Researcher: What surface does this nanobody cover on its target, a DUF497-containing protein from the Patescibacteria group?

The target sequence is MSSKQANFRLVWDNWNKKHIEKHSVTTTEVEEVYKSPVAIKQSYLGRTMVFGKTKNGRFLTIVLSFGEEKDAYVVSARDMSKNERKIYYEKTKTSSAI

The starting nanobody is QVQLQESGGGLVMTGGSLRLSCAVSGRTLSSYSMAWFRQAPGKEREFVSGMTKGGGFTYSADSVKDRFTISRDKTKNTVYLQMNSLKPEDTAVYYCAAGRRFVFDLSDLLTDADYWGQGTQVTVSS

Computed backbone of the complex, before any changes:
């Protein structure tokens, strides 16, 4: 029942690009999910998880750390776990007007 | 202790604009996810718009997403709701809420918020 908007740009460096390669995830796929997140989880440790689907239908979990300069550092990106995918489907069913 | 104080409500004609403010005292607003809710007579309190802790994401109910904008001013420790193209259906008491955590949707602050303001009345006349 709500639209979500990301307010900060993603920060990429050689370290995090190489890290997401381990999961066969590209920066393009991460950017696609970040623009249209389905669900967001914030932990007490300052990390934020973003759940969504790429244009080609791939289900990703993105882990972000927010800096003071209005940017979001990509800590990791990978395919959703089975538990995360179950929660994702529950949220999309609840929000069926997507 | 944290207190939330809404202001900026009033009477406005259909098509008009208002800006609501929610001043946060006691702690920096950066520690909280912030949301606006509203309650019309005879209806349940409903989510309007919210901003995650640190300001990274903004949420808006579909009924207001092209007309209402949430923002913040960290130096004034204040969250705003800019309401444009107001309709009689927007008539309600508007409440500011603050919470330290949420899972998946800021509308969950309806049950999970740590603090609420007392509300400010918005009346939109035709």
């Amino acid at each position: 029942m709500s639209s979500k908007q990301a307010n900060f740009r993603l920060v990429w460096d050689n370290w995090n690009k190489k890290h997401i390669e381990k999961h066969s995830v590209t920066t393009t796929e991460v950017e696609e999910v970040y623009k249209s997140p389905v669900a967001i989880k914030q932990s007490y440790l300052g990390r934020t998880m973003v759940f969504g689907k790429t244009k080609n239908g791939r289900f990703l979990t993105i882990v972000l750390s927010f800096g003071e300069e209005k940017d979001a550092y990509v800590v990791s990106a990978r395919d959703m776990s089975k538990n995360e995918r179950k929660i994702y489907y529950e949220k999309t069913k609840t929000s069926s007007a997507i | 202790q944290v207190q939330l104080q809404e202001s900026g409500g009033g009477l406005v004609m259909t098509g008009g604009s208002l800006r609501l403010s929610c001043a946060v005292s006691g702690r920096t607003l950066s520690s909280y996810s912030m949301a606006w809710f509203r309650q019309a007579p005879g209806k349940e309190r409903e989510f309007v718009s919210g901003m995650t802790k640190g300001g990274g994401f903004t949420y808006s109910a579909d009924s207001v997403k092209d007309r209402f904008t949430i923002s913040r001013d960290k130096t004034k420790n204040t969250v705003y709701l800019q309401m444009n193209s107001l309709k009689p259906e927007d008539t309600a008491v508007y409440y500011c809420a603050a919470g330290r955590r949420f899972v998946f949707d800021l509308s969950d602050l309806l049950t999970d918020a740590d603090y609420w303001g007392q509300g400010t009345q918005v009346t939109v006349s035709s």

Modeller: It covers the N-terminal strand, a largely hydrophobic patch on neighbouring strands, and part of a helix near the C terminus. The binder's CDR2 pairs with the N-terminal strand, while CDR3 reaches between target A39 and I87. Numbering runs sequentially along each chain, without an antibody scheme. All structures and binding effects here are computed, not measured.

Researcher: The first variant combines K53S, F57I, Y59W and F104Y. What happens?

Modeller: Binder K53 makes a backbone hydrogen bond to target Q42. F57 lies against a patch including target Y34, I40 and V50, Y59 against K4 and I40, and F104 against A39, F51, I87 and K91. The combination is expected to hurt badly, and no reliable binding pose emerges. Disrupted aromatic packing may be responsible, but no single mutation can be blamed. The start remains the working design.

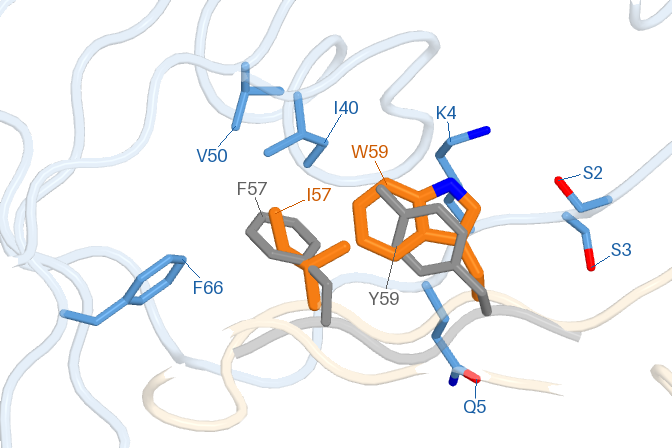
F57I and Y59W near target K4, I40 and V50, with old side chains gray, new ones orange and target residues blue. Dashes in these pictures mark polar contacts in a single prediction; the discussion ignores those that don't recur across predictions.

Researcher: What about S33L, G55A, G56L and F104W together?

Modeller: In CDR1, S33 hydrogen-bonds to target Q42. Both CDR2 glycines bond to target N7 through their backbones, and F104 adds a backbone bond with target I40 to its packing. This set is expected to help and becomes the working design. The N7 bonds persist, and L56 reaches target F8, T48 and F66. W104 keeps the packing without the I40 bond, L33 only grazes Q42, and F57 leaves target L64 and F66. Added hydrophobic burial plausibly outweighs the losses, though the contributions cannot be separated here.

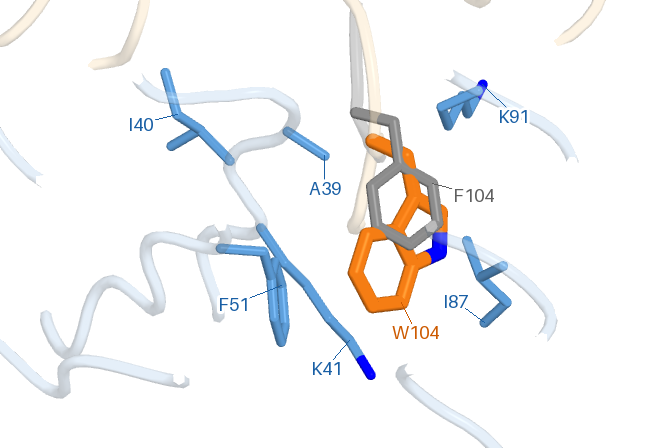
F104W among target A39, F51, I87 and K91.

Researcher: And G54Q, in CDR2?

Modeller: G54 just brushes target F8 and F66. Glutamine is expected to hurt, so glycine stays. The new side chain does rest against F66, so the contacts don't explain the loss. The loop may need glycine's backbone freedom.

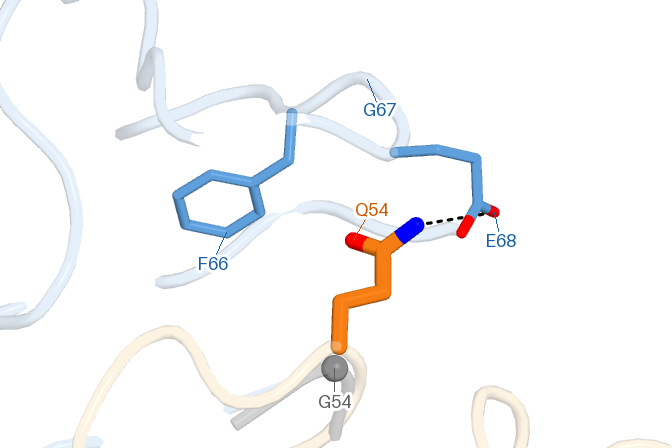
G54Q beside target F66, G67 and E68.

Researcher: What does F57S do?

Modeller: The binder's ring now nestles among target Q5, A6, Y34, P37, I40 and V50. Replacing it is expected to hurt severely. No dependable pose remains, probably because small, polar serine cannot fill this mostly nonpolar hollow.

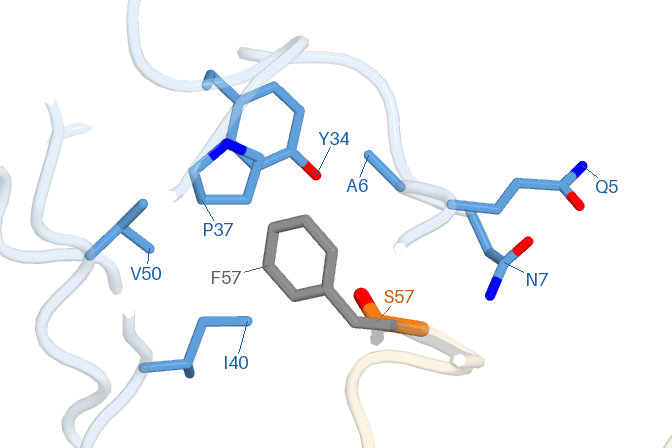
F57S laid onto the earlier design's pose, near target Y34, P37, I40 and V50.

Researcher: How does K53R compare?

Modeller: K53 lies along target Q42 and bonds to it through the backbone. Essentially no change is expected, and lysine stays. Arginine preserves those contacts and bonds to the backbone of target S43, while binder K65 meets target S3. One long, positive side chain seems to substitute for another.

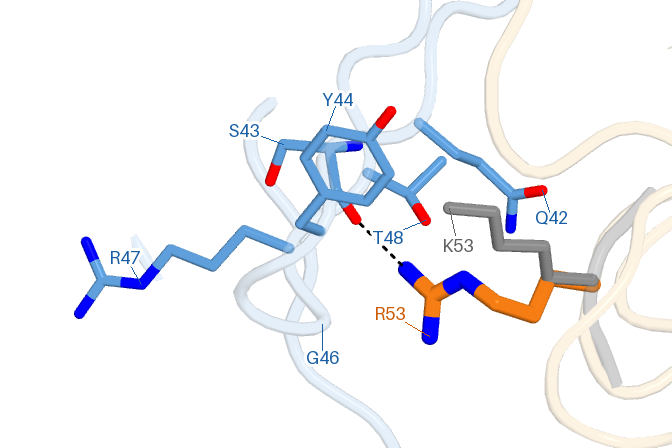
K53R near target Q42, S43 and Y44.

Researcher: What about F57Y?

Modeller: F57 occupies the hollow around target Y34, P37 and I40. Tyrosine is expected to help, and it joins the working design. It keeps the packing except with V50 and hydrogen-bonds to the backbone of Y34. Elsewhere, binder S30 bonds to target E68, and framework R72 and K74 form salt bridges with target E68 and E69. The hydroxyl likely adds a polar anchor while the ring still fills the space.

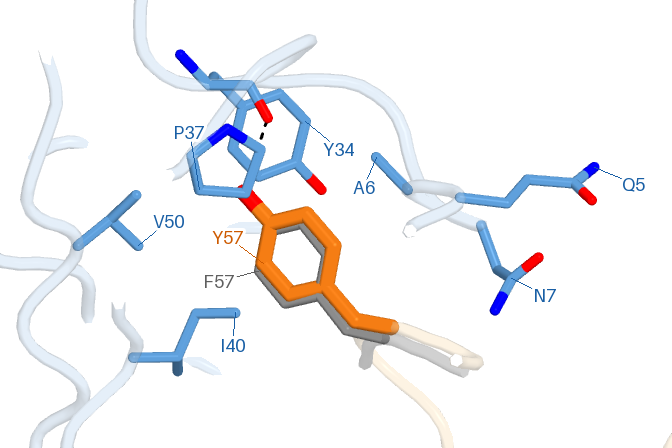
F57Y among target A6, Y34, P37 and I40.

Researcher: And L56G?

Modeller: L56 covers target F8, T48 and F66 and pairs with the backbone of N7. Returning to glycine is expected to hurt greatly. The backbone bond survives, but that packing disappears, as do bonds to target E68. New contacts with target Q42 and V50 apparently cannot compensate, suggesting that leucine's nonpolar bulk matters.

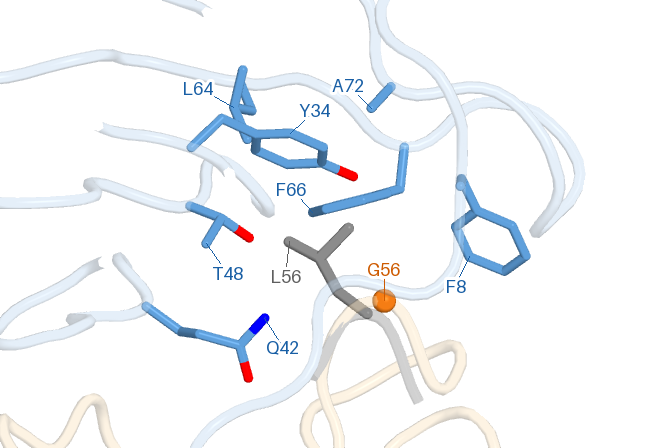
L56G near target F8, T48 and F66.

Researcher: How does G54T fare?

Modeller: G54 sits at the fringe of target F8, F66 and E68. This mutation is expected to hurt considerably. Threonine contacts F66, while binder K74 loses its salt bridge to target E69. As with glutamine, a side chain here may strain the loop.

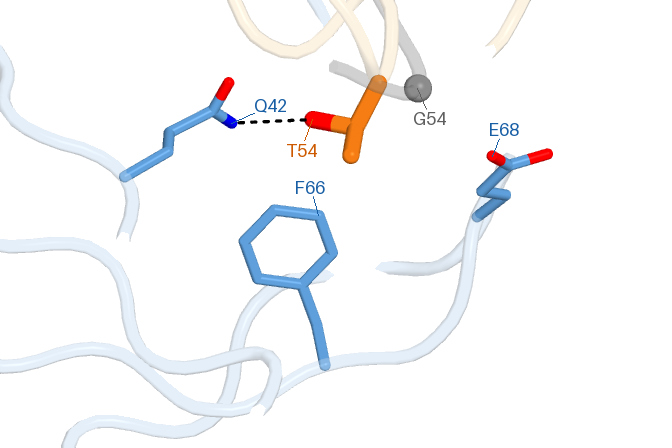
G54T near target Q42, F66 and E68.

Researcher: What about F102R, in CDR3?

Modeller: F102 leans on target K41. The swap is expected neither to help nor to hurt appreciably, so phenylalanine stays. Arginine meets target Q42 and S43 but puts a positive charge near K41, and binder K53's bond to Q42 and some bonds to target E68 are lost. Gains and costs may cancel.

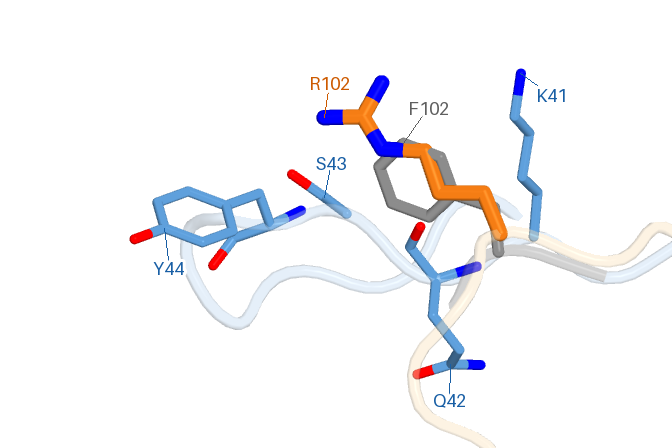
F102R beside target K41, Q42 and S43.

Researcher: And K53Y?

Modeller: K53 has its packing and backbone bond with target Q42. Tyrosine is expected to hurt. Those contacts remain, but more distant links to target E68, E69 and K91 drop out as others form at the target's N terminus. A rigid ring may shift how the binder sits.

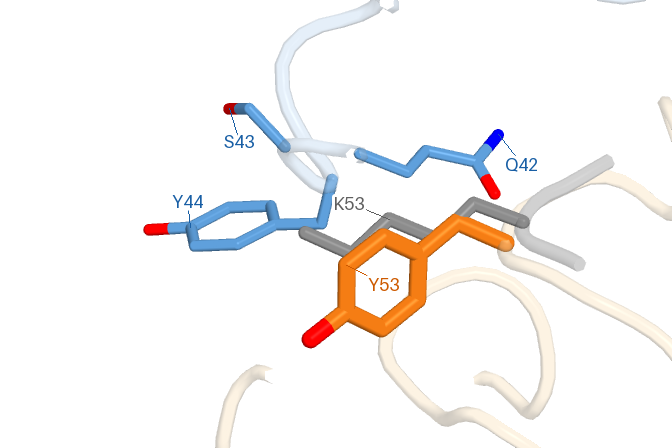
K53Y beside target Q42, S43 and Y44.

Researcher: What happens with Y57Q?

Modeller: Y57 fills its hollow and bonds to the backbone of target Y34. The mutation is expected to hurt sharply, leaving no trustworthy pose. Glutamine can form hydrogen bonds, but presumably cannot replace the ring's broad packing surface.

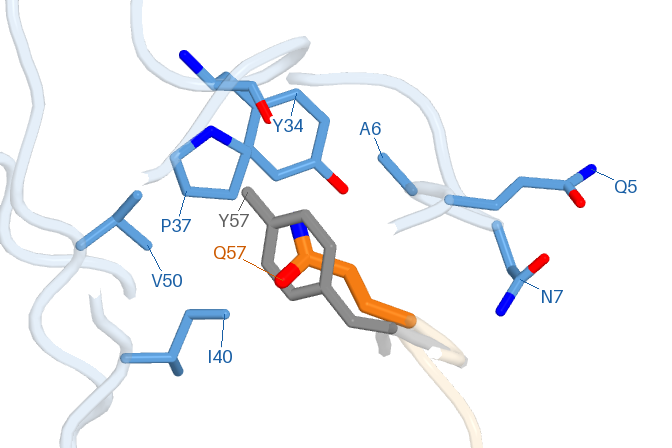
Y57Q laid onto the earlier design's pose, near target Y34, P37 and I40.

Researcher: And with K53V?

Modeller: Lysine's partner is again target Q42. Valine is expected to hurt. It keeps the Q42 contacts, so they don't explain the result, though links to target E68 and E69 are lost. Length, flexibility or positive charge may be what sets lysine and arginine apart.

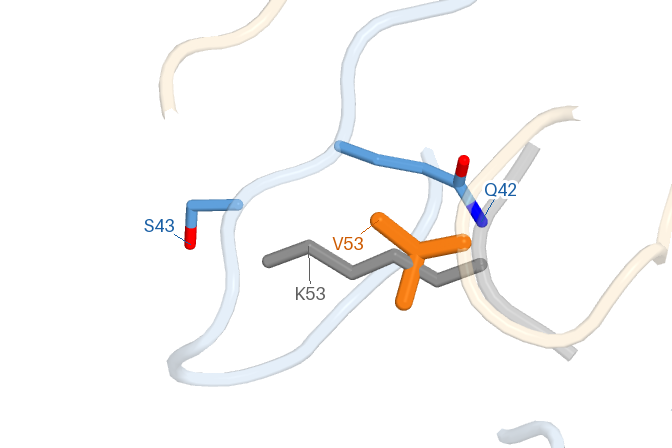
K53V next to target Q42 and S43.

Researcher: What about combining S30Y, L56F, Y59S and W104Y?

Modeller: Binder S30 bonds to target E68, and L56 covers F8, T48 and F66. Y59 touches target S2, K4 and I40, while W104 meets A39, F51, I87 and K91. Together the mutations are expected to hurt heavily. The binder cannot be placed reliably, perhaps because several packing sites change at once.

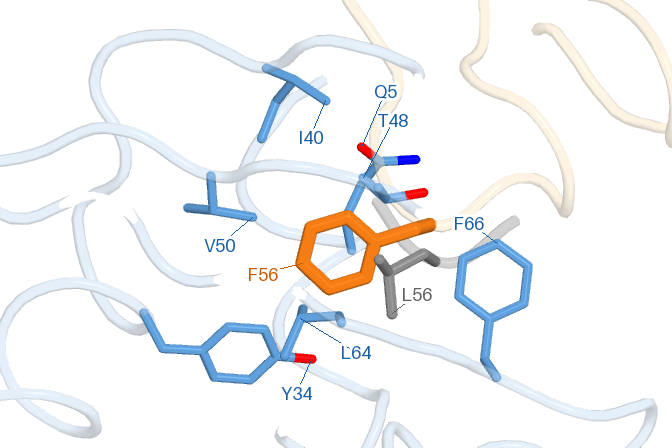
L56F in the combined variant, near target T48, V50, L64 and F66.

Researcher: And L56F alone?

Modeller: Leucine sits against target F8, T48 and F66. Even alone, phenylalanine is expected to hurt badly. It touches the same residues and still bonds to target N7, but binder S30, R72 and K74 all lose target E68. With glycine also disfavoured, the site seems to need a particular size and shape.

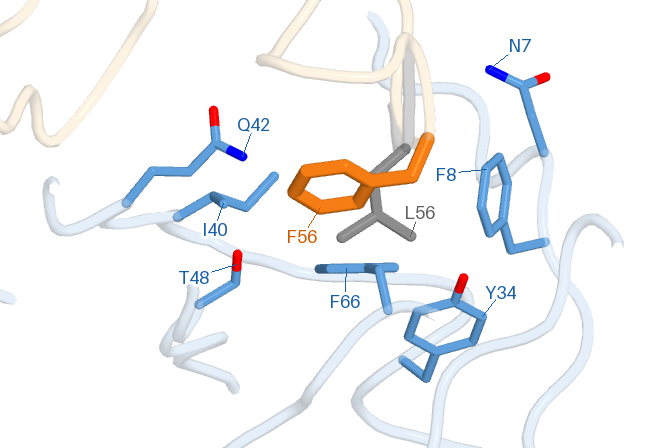
L56F near target N7, F8, T48 and F66.

Researcher: What does Y57H do?

Modeller: Y57 contacts target Q5, A6, Y34, P37 and I40. Histidine is expected to hurt greatly, and no convincing pose is found. Its ring is probably too small and polar to stand in for phenylalanine or tyrosine.

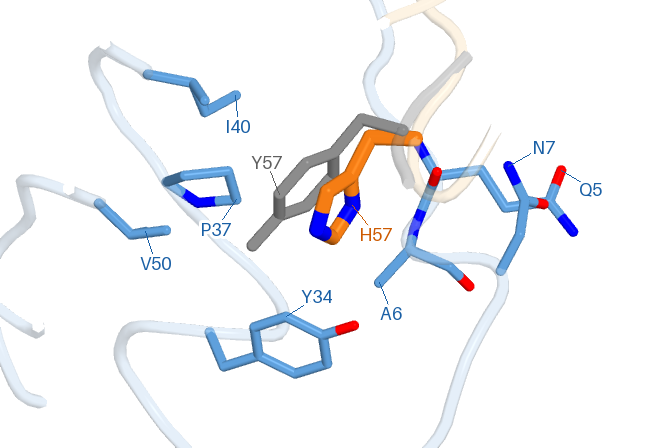
Y57H laid onto the earlier design's pose, near target A6, Y34 and I40.

Researcher: How about L33Y?

Modeller: L33 hardly reaches target Q42. This mutation is expected to help and enters the working design. Tyrosine hydrogen-bonds to the backbone of target I40 and Q42, while binder T52, F102 and W104 gain packing with target I40, A39 and V38, respectively. Its length and hydroxyl likely let it engage a strand edge that leucine cannot.

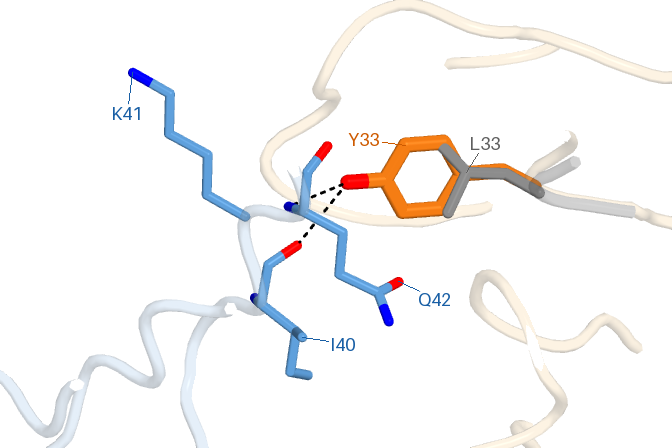
L33Y alongside target I40, K41 and Q42.

Researcher: And W104F?

Modeller: W104 spans target V38, A39, F51, I87, Y88 and K91. Restoring phenylalanine is expected to hurt severely. It picks up target T92 but loses F51, I87 and Y88, suggesting that the larger tryptophan bridges strand and helix more fully.

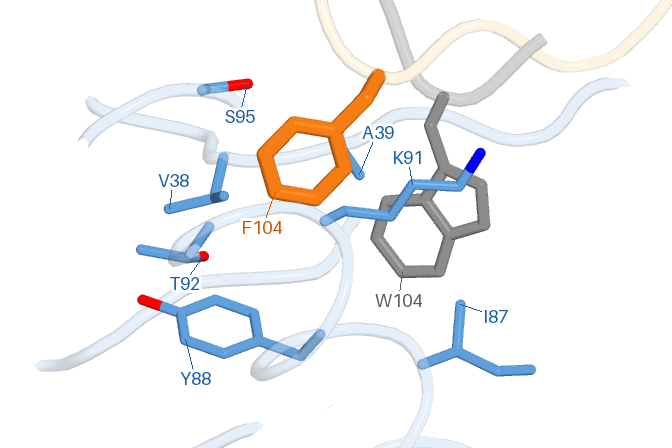
W104F among target V38, I87, Y88, K91 and T92.

Researcher: What about Y33I, A55R, L56G and F102P together?

Modeller: Binder Y33 bonds to target I40 and Q42, and A55 to N7. L56 covers target F8 and F66, and F102 lies along A39, I40 and K41. The set is expected to hurt greatly and gives no reliable pose. L56G is unfavourable alone and isoleucine lacks tyrosine's hydroxyl, so both may contribute, but their shares are unknown.

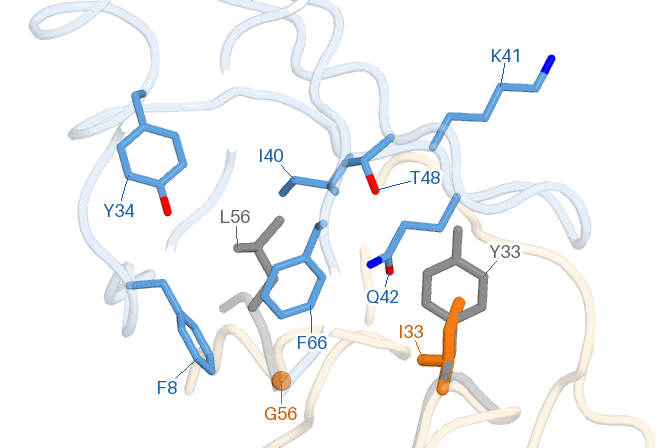
L56G and Y33I laid onto the earlier design's pose, near target F8, I40, Q42 and F66.

Researcher: Which design comes out best overall?

Modeller: The one carrying S33Y, G55A, G56L, F57Y and F104W relative to the start. It is predicted to bind far better, with a confidently modelled interface.

Its sequence is QVQLQESGGGLVMTGGSLRLSCAVSGRTLSSYYMAWFRQAPGKEREFVSGMTKGALYTYSADSVKDRFTISRDKTKNTVYLQMNSLKPEDTAVYYCAAGRRFVWDLSDLLTDADYWGQGTQVTVSS

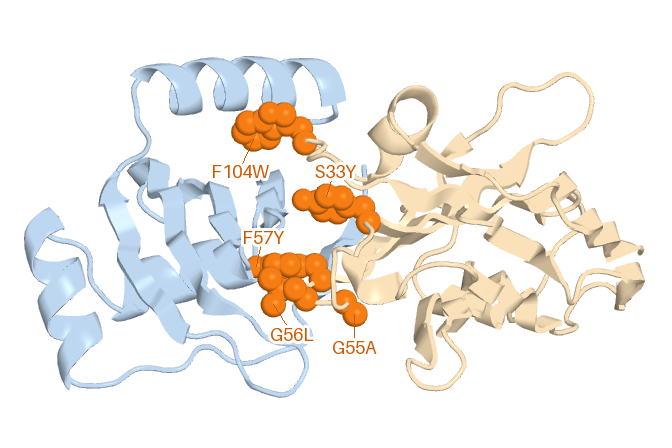
The whole final complex, with the target pale blue, the binder pale orange and side chains that differ from the start as orange spheres.

Researcher: So what does this target want from a binder?

Modeller: The predictions favour CDR2 backbone pairing with target Q5 and N7, supported by well-fitted side chains. These are leucine at binder position 56 against target F8 and F66, tyrosine at 57 filling the hollow beside Y34, and tryptophan at 104 between strand and helix. Tyrosine at 33 adds bonds to the target backbone. At the rim, they favour lysine or arginine at 53, and position 102 accepts phenylalanine or arginine. Salt bridges to target E68, E69 and K91 accompany this fit, though their own value is not isolated.

The predictions argue against glutamine or threonine in place of binder G54, tyrosine or valine at 53, glycine or phenylalanine at 56, smaller polar residues at 57, and shrinking 104 to phenylalanine. They favour side chains that match each site's shape over simply adding contacts.